# Mutating a minibinder against a bacterial muconolactone isomerase domain-containing protein

The starting design was an 82-residue helical minibinder that faced its target, a bacterial muconolactone isomerase domain-containing protein, with its second and third helices. All structures here were computed rather than measured, so read every binding effect as a prediction.

Target sequence: MILLGISKYPMQSAKEVAKRVMEIPRLPDNIKGKGNYAYTTKEGSVGLVIYEFDSSKADEAIEQINGAYWRFYDVPGLSYELIHCSKARDAAKRFLELS

Starting binder: SEEEREEFERRAERIIRRVEEIIEEARESEDLRPAADELEFRLDGLENALAVLLSTGADKGELRRLAAALEALADEAEEIFS

Predicted structure:
Amino acid sequence: MILLGISKYPMQSAKEVAKRVMEIPRLPDNIKGKGNYAYTTKEGSVGLVIYEFDSSKADEAIEQINGAYWRFYDVPGLSYELIHCSKARDAAKRFLELS
Amino acid sequence: SEEEREEFERRAERIIRRVEEIIEEARESEDLRPAADELEFRLDGLENALAVLLSTGADKGELRRLAAALEALADEAEEIFS
């Protein structure tokens, strides 16, 4: 199961985000970090993290990931969302089966 | 000081290169590839933090904490071959 974490925050908060990133504990063994990307625009910074975990433990994994984002709850202007994603191959296969 | 900042940058770059080399070597093994992927995930986060702290004028304490995080990651990377 794939979960995409998207965070957005203004430039004034980038240093505080960086400091908190250094304090994040190691991901639990049941969660794999598959991608950790960031980019910056004139309007602010965007963080993109890709997580993978066993679907049989999805509720626990999602709770743990959401808890990691709660470490940033009081960073000024920061917002985040967690999006369930399928691999494009699996999404296309499912579409063909439904047609 | 500027000299201390430059020495920190050189130290951080050396640690990052060491971890990157370990990651590349580990990826040649199917057994170690998951560990290499985890190390890369964590290194990406610390490299972003480095870029932000350098661009925002981090103080000595902030730089020391980042160096410690990088060294800990490097130590963990070395352990995957032990």

Residues belong to the binder unless labelled as the target's. On helix 2, Phe41 nestled among target Leu27, Gly33, Gly35, Asn36 and Val49, making a backbone hydrogen bond to that asparagine, which Asp44 also touched. Arg42 lay against the like-charged target Arg26. Further along, Ala49, Val52, Leu53 and Thr56 covered a target helix bearing Ala14, Lys15, Ala18 and Met22.

On helix 3, Leu66 rested on target Met22. Glu62 formed salt bridges with target Lys15 and Lys19, as did Glu76 with target Arg26. This binder was the first working design, and each variant was made from the working design of the moment.

## p.Glu38His/p.Ala49Val/p.Leu53Ile

When evaluated, p.Glu38His/p.Ala49Val/p.Leu53Ile was predicted to bind more weakly than the starting design and was dropped. Ala49 and Leu53 had both rested on target Ala18, but the variant could not be placed reliably. Valine and isoleucine branch close to the backbone and may have fitted poorly between the helices.

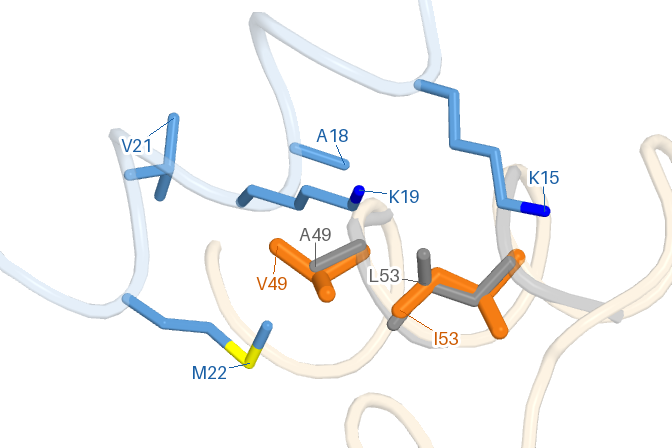
Close-up of p.Ala49Val/p.Leu53Ile, with old side chains gray, new ones orange, and target residues including Ala18 and Met22 blue. The close-ups each come from a single predicted structure, whose polar contacts are dashed; some don't hold up in repeat predictions, and the text doesn't count them.

## p.Gly57Asn/p.Arg65Leu/p.Leu66Met

The model suggested that p.Gly57Asn/p.Arg65Leu/p.Leu66Met left affinity higher than before, and it became the working design. Loop residue Asn57 gained a backbone hydrogen bond to target Lys15. Met66 kept leucine's contact with target Met22 and Ala69 joined it, while Asp44 loosened from target Asn36. Removing Arg65's positive charge near target Lys19 may also have helped.

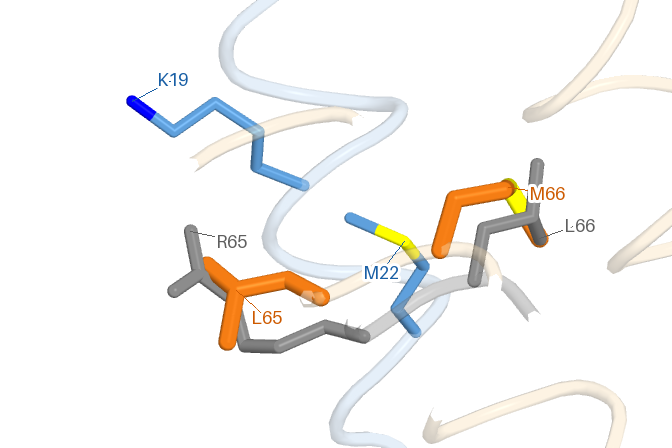
The mutations p.Arg65Leu/p.Leu66Met beside target Lys19 and Met22.

## p.Glu38His/p.Leu46Ile/p.Glu62Ala

When p.Glu38His/p.Leu46Ile/p.Glu62Ala went into the binder, predicted affinity fell sharply, and the variant was discarded. No dependable pose emerged. Glu38 had touched target Arg26, and Leu46 target Met22. Alanine could not replace Glu62's salt bridges to target Lys15 and Lys19, a plausible part of the cost.

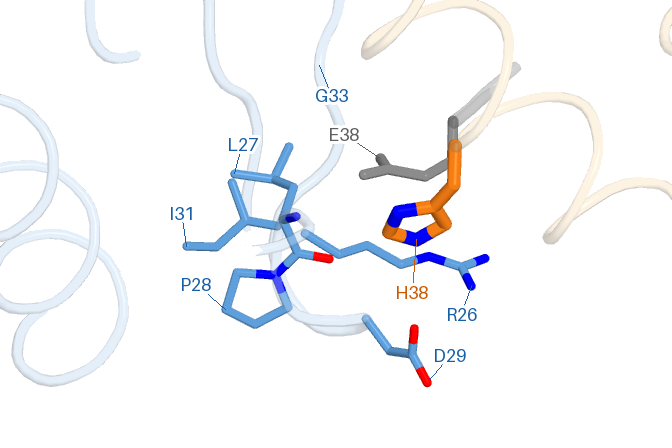
The mutation p.Glu38His near target Arg26, Leu27 and Asp29.

## p.Ser1Gly/p.Leu50Lys/p.Ala51Asp

As a variant of the working design, p.Ser1Gly/p.Leu50Lys/p.Ala51Asp was a stronger predicted binder and was carried forward. None of these positions consistently touched the target before or after, although Ala49 gained contact with target Val21. Direct contacts did not explain the gain, which may have arisen within the binder's own fold.

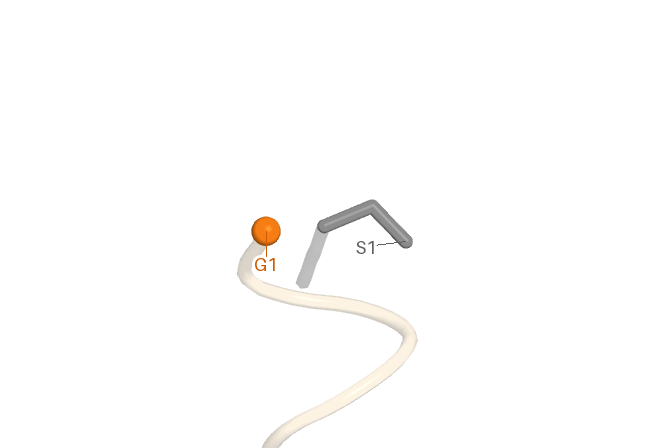
The mutation p.Ser1Gly, with no target residue near enough to draw.

## p.Asp44Asn/p.Asn57Glu/p.Met66Val

On evaluation, p.Asp44Asn/p.Asn57Glu/p.Met66Val was predicted to bind far more weakly and was set aside. Asp44 had again been resting on target Asn36, which Asn44 only grazed, and position 57 remained marginal. Val66 still reached target Met22, perhaps less snugly than the longer methionine. These modest changes did not fully explain the loss.

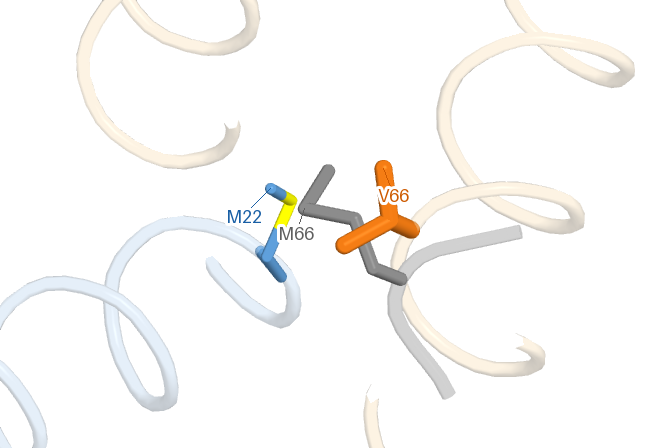
The mutation p.Met66Val beside target Met22.

## p.Gly45Gln/p.Ala68Arg/p.Ile80Val

According to the model, p.Gly45Gln/p.Ala68Arg/p.Ile80Val raised affinity, giving a new working design. Gln45 lay against target Asn36, which glycine had hardly reached, while positions 68 and 80 stayed off the interface. Arg42 exchanged its proximity to target Arg26 for hydrogen bonds to the backbone of target Val21 and Ile24, although Glu38 neared the like-charged target Asp29. Better polar contacts probably contributed, but no mutation was tested alone.

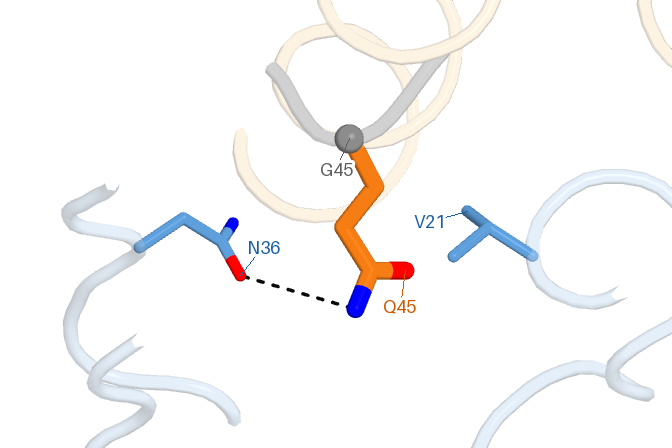
The mutation p.Gly45Gln with target Val21 and Asn36.

## p.Gln45Asn/p.Ala49Arg/p.Asn57Val

With p.Gln45Asn/p.Ala49Arg/p.Asn57Val in the binder, computed affinity dropped steeply, so the working design stood. The variant's placement was uncertain. Ala49 had sat against target Ala18 and Val21, a nonpolar spot probably ill suited to a long, charged arginine. Shortening Gln45 may also have cost contact with target Asn36.

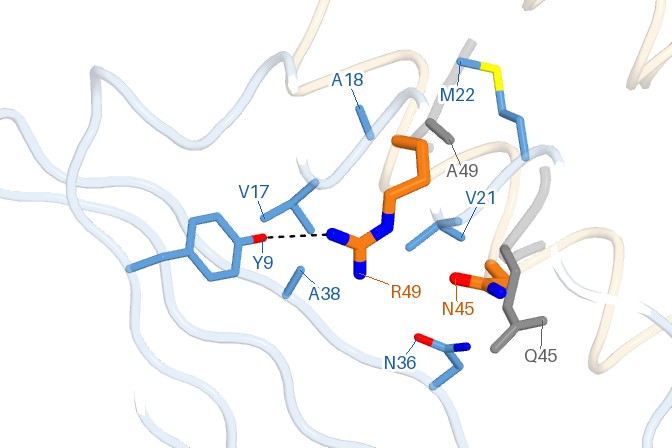
The mutations p.Gln45Asn/p.Ala49Arg near target Ala18, Val21 and Asn36.

## p.Val52Tyr/p.Thr56Tyr/p.Leu65Val

Relative to the working design, p.Val52Tyr/p.Thr56Tyr/p.Leu65Val was a much weaker predicted binder and was not kept. Tyr52 hydrogen-bonded to target Tyr9 and Ser45, and Tyr56 lay on target Met11, Ala14 and Lys15. However, position 56 lost its backbone hydrogen bond, and position 65 its contact with target Lys19. Glu38's salt bridge to target Arg26 and Arg42's bond to target Val21 also vanished, suggesting that the bulky rings disturbed the fit further away.

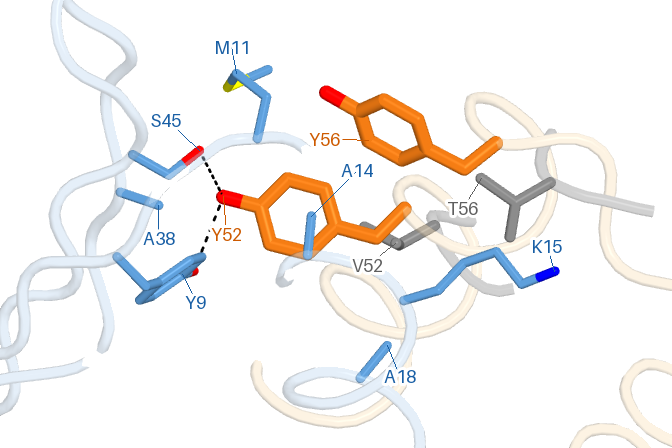
The mutations p.Val52Tyr/p.Thr56Tyr among target Tyr9, Met11, Lys15 and Ser45.

## p.Glu38Asp/p.Phe41Leu/p.Asp44Asn

Evaluation of p.Glu38Asp/p.Phe41Leu/p.Asp44Asn predicted far weaker binding, and it was rejected. Leu41 kept contact with target Gly33 and Asn36 but lost target Leu27, Gly35 and Val49. Asp38 made no salt bridge to target Arg26, and Arg42 lost its bonds to the target backbone. The smaller side chains apparently lacked the necessary reach.

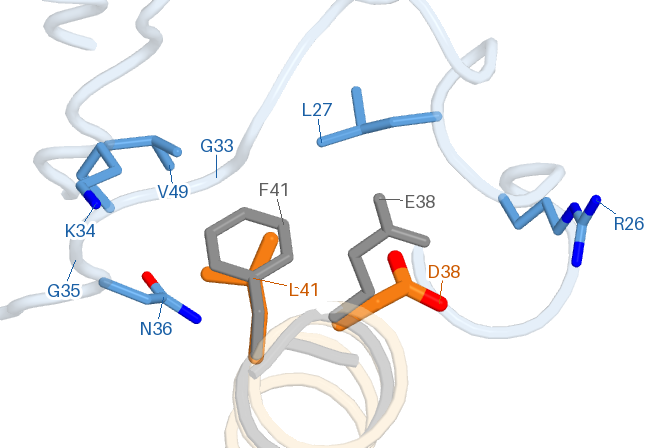
The mutations p.Glu38Asp/p.Phe41Leu with target Arg26, Leu27, Asn36 and Val49.

## p.Leu46His/p.Ala49Tyr/p.Ala69Phe

The model suggested that p.Leu46His/p.Ala49Tyr/p.Ala69Phe left affinity much lower, and it went no further. Each new ring touched target Met22, but position 49 lost target Val21, as did Arg42, and Phe41 slipped off target Leu27. Crowding around the target's methionine may have displaced helix 2.

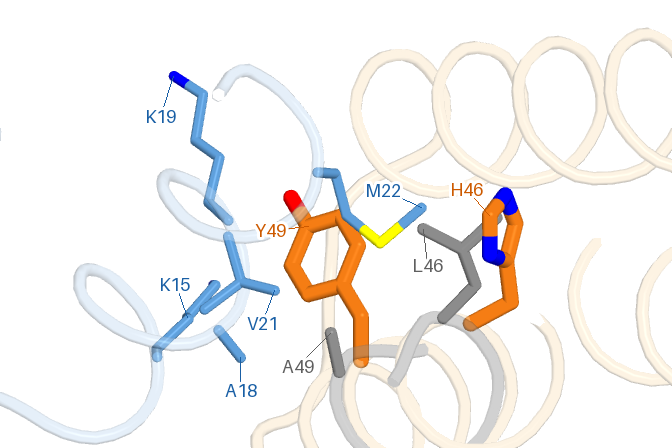
The mutations p.Leu46His/p.Ala49Tyr beside target Ala18, Val21 and Met22.

## p.Phe41Tyr/p.Asp44Ser/p.Glu62Ala

Putting p.Phe41Tyr/p.Asp44Ser/p.Glu62Ala into the binder greatly reduced predicted affinity, leaving the working design unchanged. The modelled complex was too uncertain to interpret. Tyrosine's hydroxyl may have suited Phe41's largely nonpolar site poorly, but removing Glu62's salt bridges was an equally plausible cause.

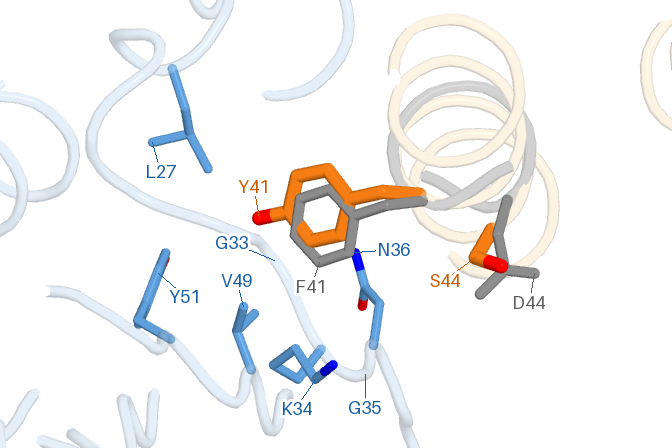
The mutations p.Phe41Tyr/p.Asp44Ser near target Leu27, Asn36 and Val49.

## p.Ala58Arg/p.Met66Ile/p.Ala69Met

As a variant, p.Ala58Arg/p.Met66Ile/p.Ala69Met was a far weaker binder in the model and was dropped. It had no trustworthy pose. Met66 and Ala69 had both rested on target Met22, where branching and extra bulk may have spoiled the fit. Arg58 also added positive charge at a position bordering target Lys15.

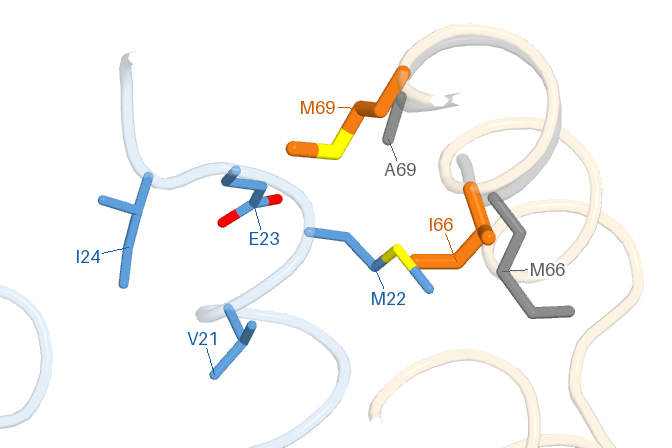
The mutations p.Met66Ile/p.Ala69Met near target Met22 and Glu23, with the variant laid onto the earlier design's pose.

## p.Phe41Asp/p.Gln45Tyr/p.Leu53Asp

Once evaluated, p.Phe41Asp/p.Gln45Tyr/p.Leu53Asp was expected to bind much more weakly and was discarded. The binder adopted a different pose, with Asp41 off the interface, Tyr45 on target Ala38 and Asp53 hydrogen-bonded to target Asn36. Burying charges where hydrophobic side chains had sat probably made the original arrangement too costly.

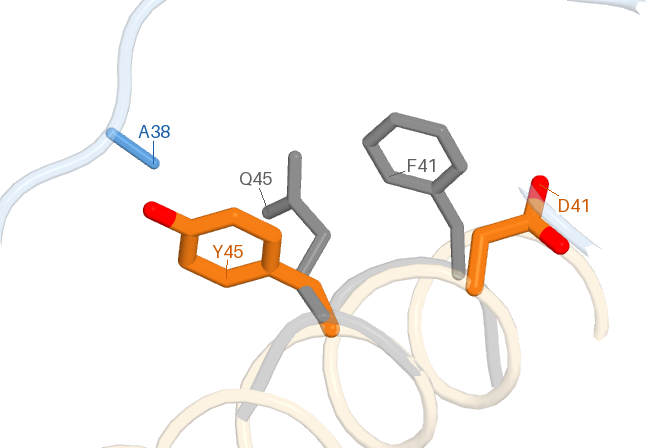
The mutations p.Phe41Asp/p.Gln45Tyr with target Ala38, the old binder laid onto the new pose.

## p.Arg42Lys/p.Val52Ile/p.Leu65Ile

Modelling indicated that p.Arg42Lys/p.Val52Ile/p.Leu65Ile lowered affinity, so it was not adopted. Lys42 kept the charge but lost the bonds to the backbone of target Val21 and Ile24, suggesting that arginine's broad hydrogen-bonding group mattered. Ile52 retained valine's partners, while Ile65 and Leu53 no longer rested on target Lys19.

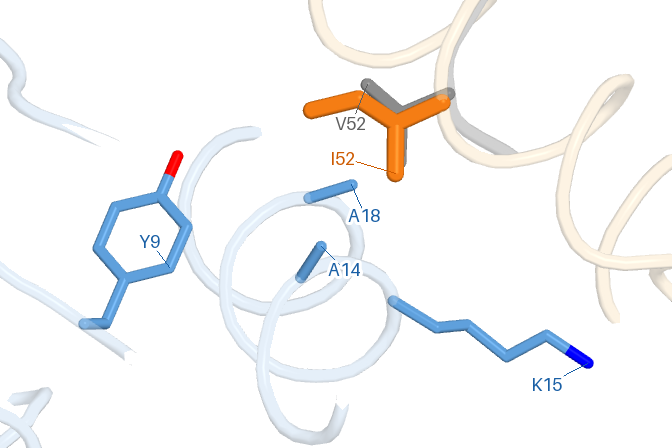
The mutation p.Val52Ile beside target Ala14 and Ala18.

## p.Glu6Arg/p.Lys50Leu/p.Lys60Arg

When p.Glu6Arg/p.Lys50Leu/p.Lys60Arg was introduced, predicted affinity fell, and the working design stayed. Positions 6 and 60 remained off the interface, and Lys50 had only brushed target Met22. Ala49 lost the target Val21 contact that had appeared alongside Lys50, and Leu53 lost target Lys15 and Lys19. An indirect role for position 50 was possible but unproven.

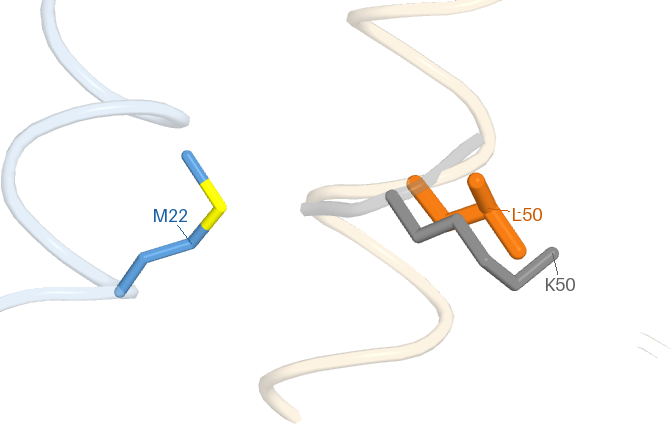
The mutation p.Lys50Leu near target Met22.

## p.Phe41Leu/p.Val52Ile/p.Met66Thr

Compared with the working design, p.Phe41Leu/p.Val52Ile/p.Met66Thr was a much poorer predicted binder and was set aside. Positions 52 and 66 kept their partners, but Leu41 held only target Gly33. This again suggested that leucine could not cover the surface that the flat phenyl ring had.

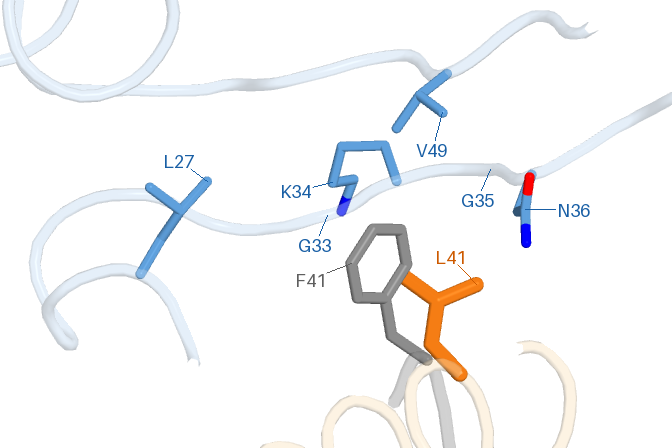
The mutation p.Phe41Leu with target Leu27, Gly33, Asn36 and Val49.

## p.Ala49His/p.Leu65Gln/p.Met66Trp

Evaluating p.Ala49His/p.Leu65Gln/p.Met66Trp gave a prediction of far weaker binding, and it was rejected. No reliable arrangement was found. Histidine may have crowded Ala49's site on target Ala18 and Val21, while polar glutamine and bulky tryptophan may have disrupted the packing around target Met22.

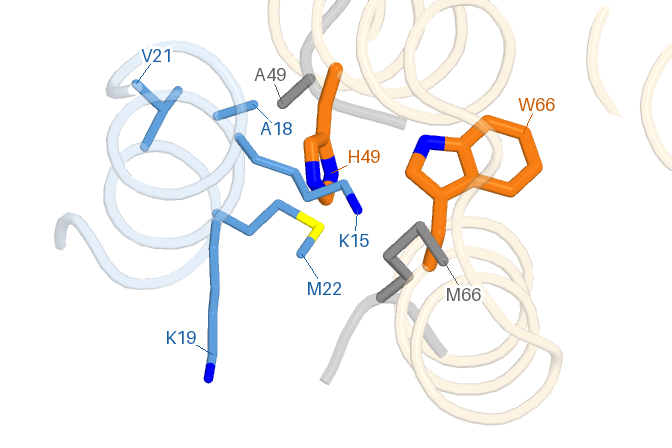
The mutations p.Ala49His/p.Met66Trp near target Ala18, Val21 and Met22.

## p.Phe41His/p.Arg42Gln/p.Leu53Trp

The model suggested that p.Phe41His/p.Arg42Gln/p.Leu53Trp left affinity far lower, and it was not retained. Its contacts could not be assigned with confidence. Phe41's packing, Arg42's hydrogen bonds and Leu53's fit on the target helix were all at stake, so any of these mutations could have contributed.

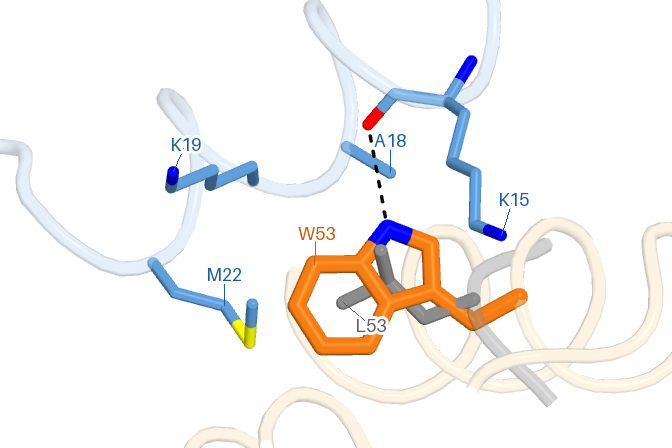
The mutation p.Leu53Trp beside target Lys15, Ala18, Lys19 and Met22.

## p.Phe41Ser/p.Ala58Val/p.Leu65His

With p.Phe41Ser/p.Ala58Val/p.Leu65His in place, computed affinity fell sharply, and the variant was dropped. Ser41 merely skimmed target Asn36, and Arg42 lost its bonds to the target backbone and returned near target Arg26. His65 traded target Lys19 for target Glu23, while position 58 stayed peripheral. Losing the phenyl ring probably loosened that end of helix 2.

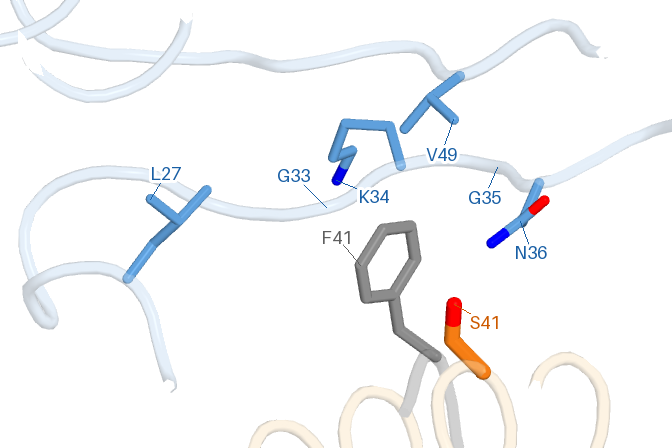
The mutation p.Phe41Ser with target Leu27, Gly35, Asn36 and Val49.

## The final design

The best design combined p.Gly57Asn/p.Arg65Leu/p.Leu66Met, p.Ser1Gly/p.Leu50Lys/p.Ala51Asp and p.Gly45Gln/p.Ala68Arg/p.Ile80Val. It was predicted to bind far better than the starting design, with a confidently modelled interface.

Final binder: GEEEREEFERRAERIIRRVEEIIEEARESEDLRPAADELEFRLDQLENAKDVLLSTNADKGELRLMARALEALADEAEEVFS

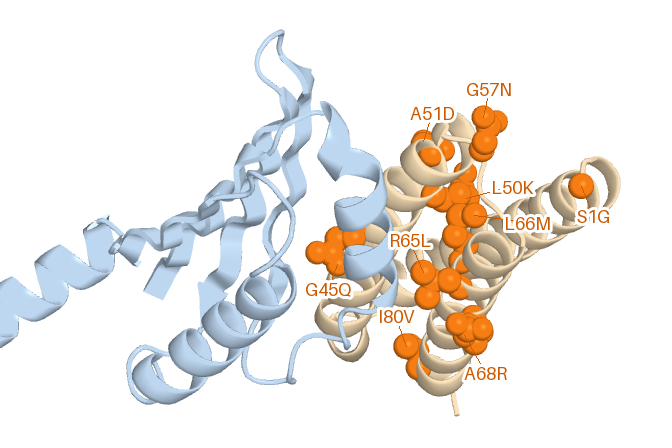
The whole final complex, with the target pale blue, the binder pale orange and side chains that differ from the start as orange spheres.

## What this target wants from a binder

Because mutations always came in groups, these preferences were inferences. The predictions favored phenylalanine at position 41, spread across target Leu27, Gly33, Gly35, Asn36 and Val49. Every variant with leucine, tyrosine, histidine, serine or aspartate there fared far worse.

Along the target helix, they favored nonpolar side chains of matched size: a small Ala49 against target Ala18 and Val21, Val52 against target Ala14 and Ala18, and Leu46, Leu53, Leu65, a flexible Met66 and Ala69 around target Met22.

The favored polar contacts came from Glu62 pairing with target Lys15 and Lys19, Glu38 with target Arg26, and Arg42 with the backbone of target Val21 and Ile24. Gln45 lay against target Asn36, and Thr56 made a backbone hydrogen bond to target Lys15.

The predictions argued against enlarging Ala49 or Val52, adding rings around target Met22, putting beta-branched residues at positions 53, 65 or 66, and shortening or neutralizing Glu38, Arg42 or Glu62. Variants that gained new contacts while giving up these central ones were predicted to bind more weakly.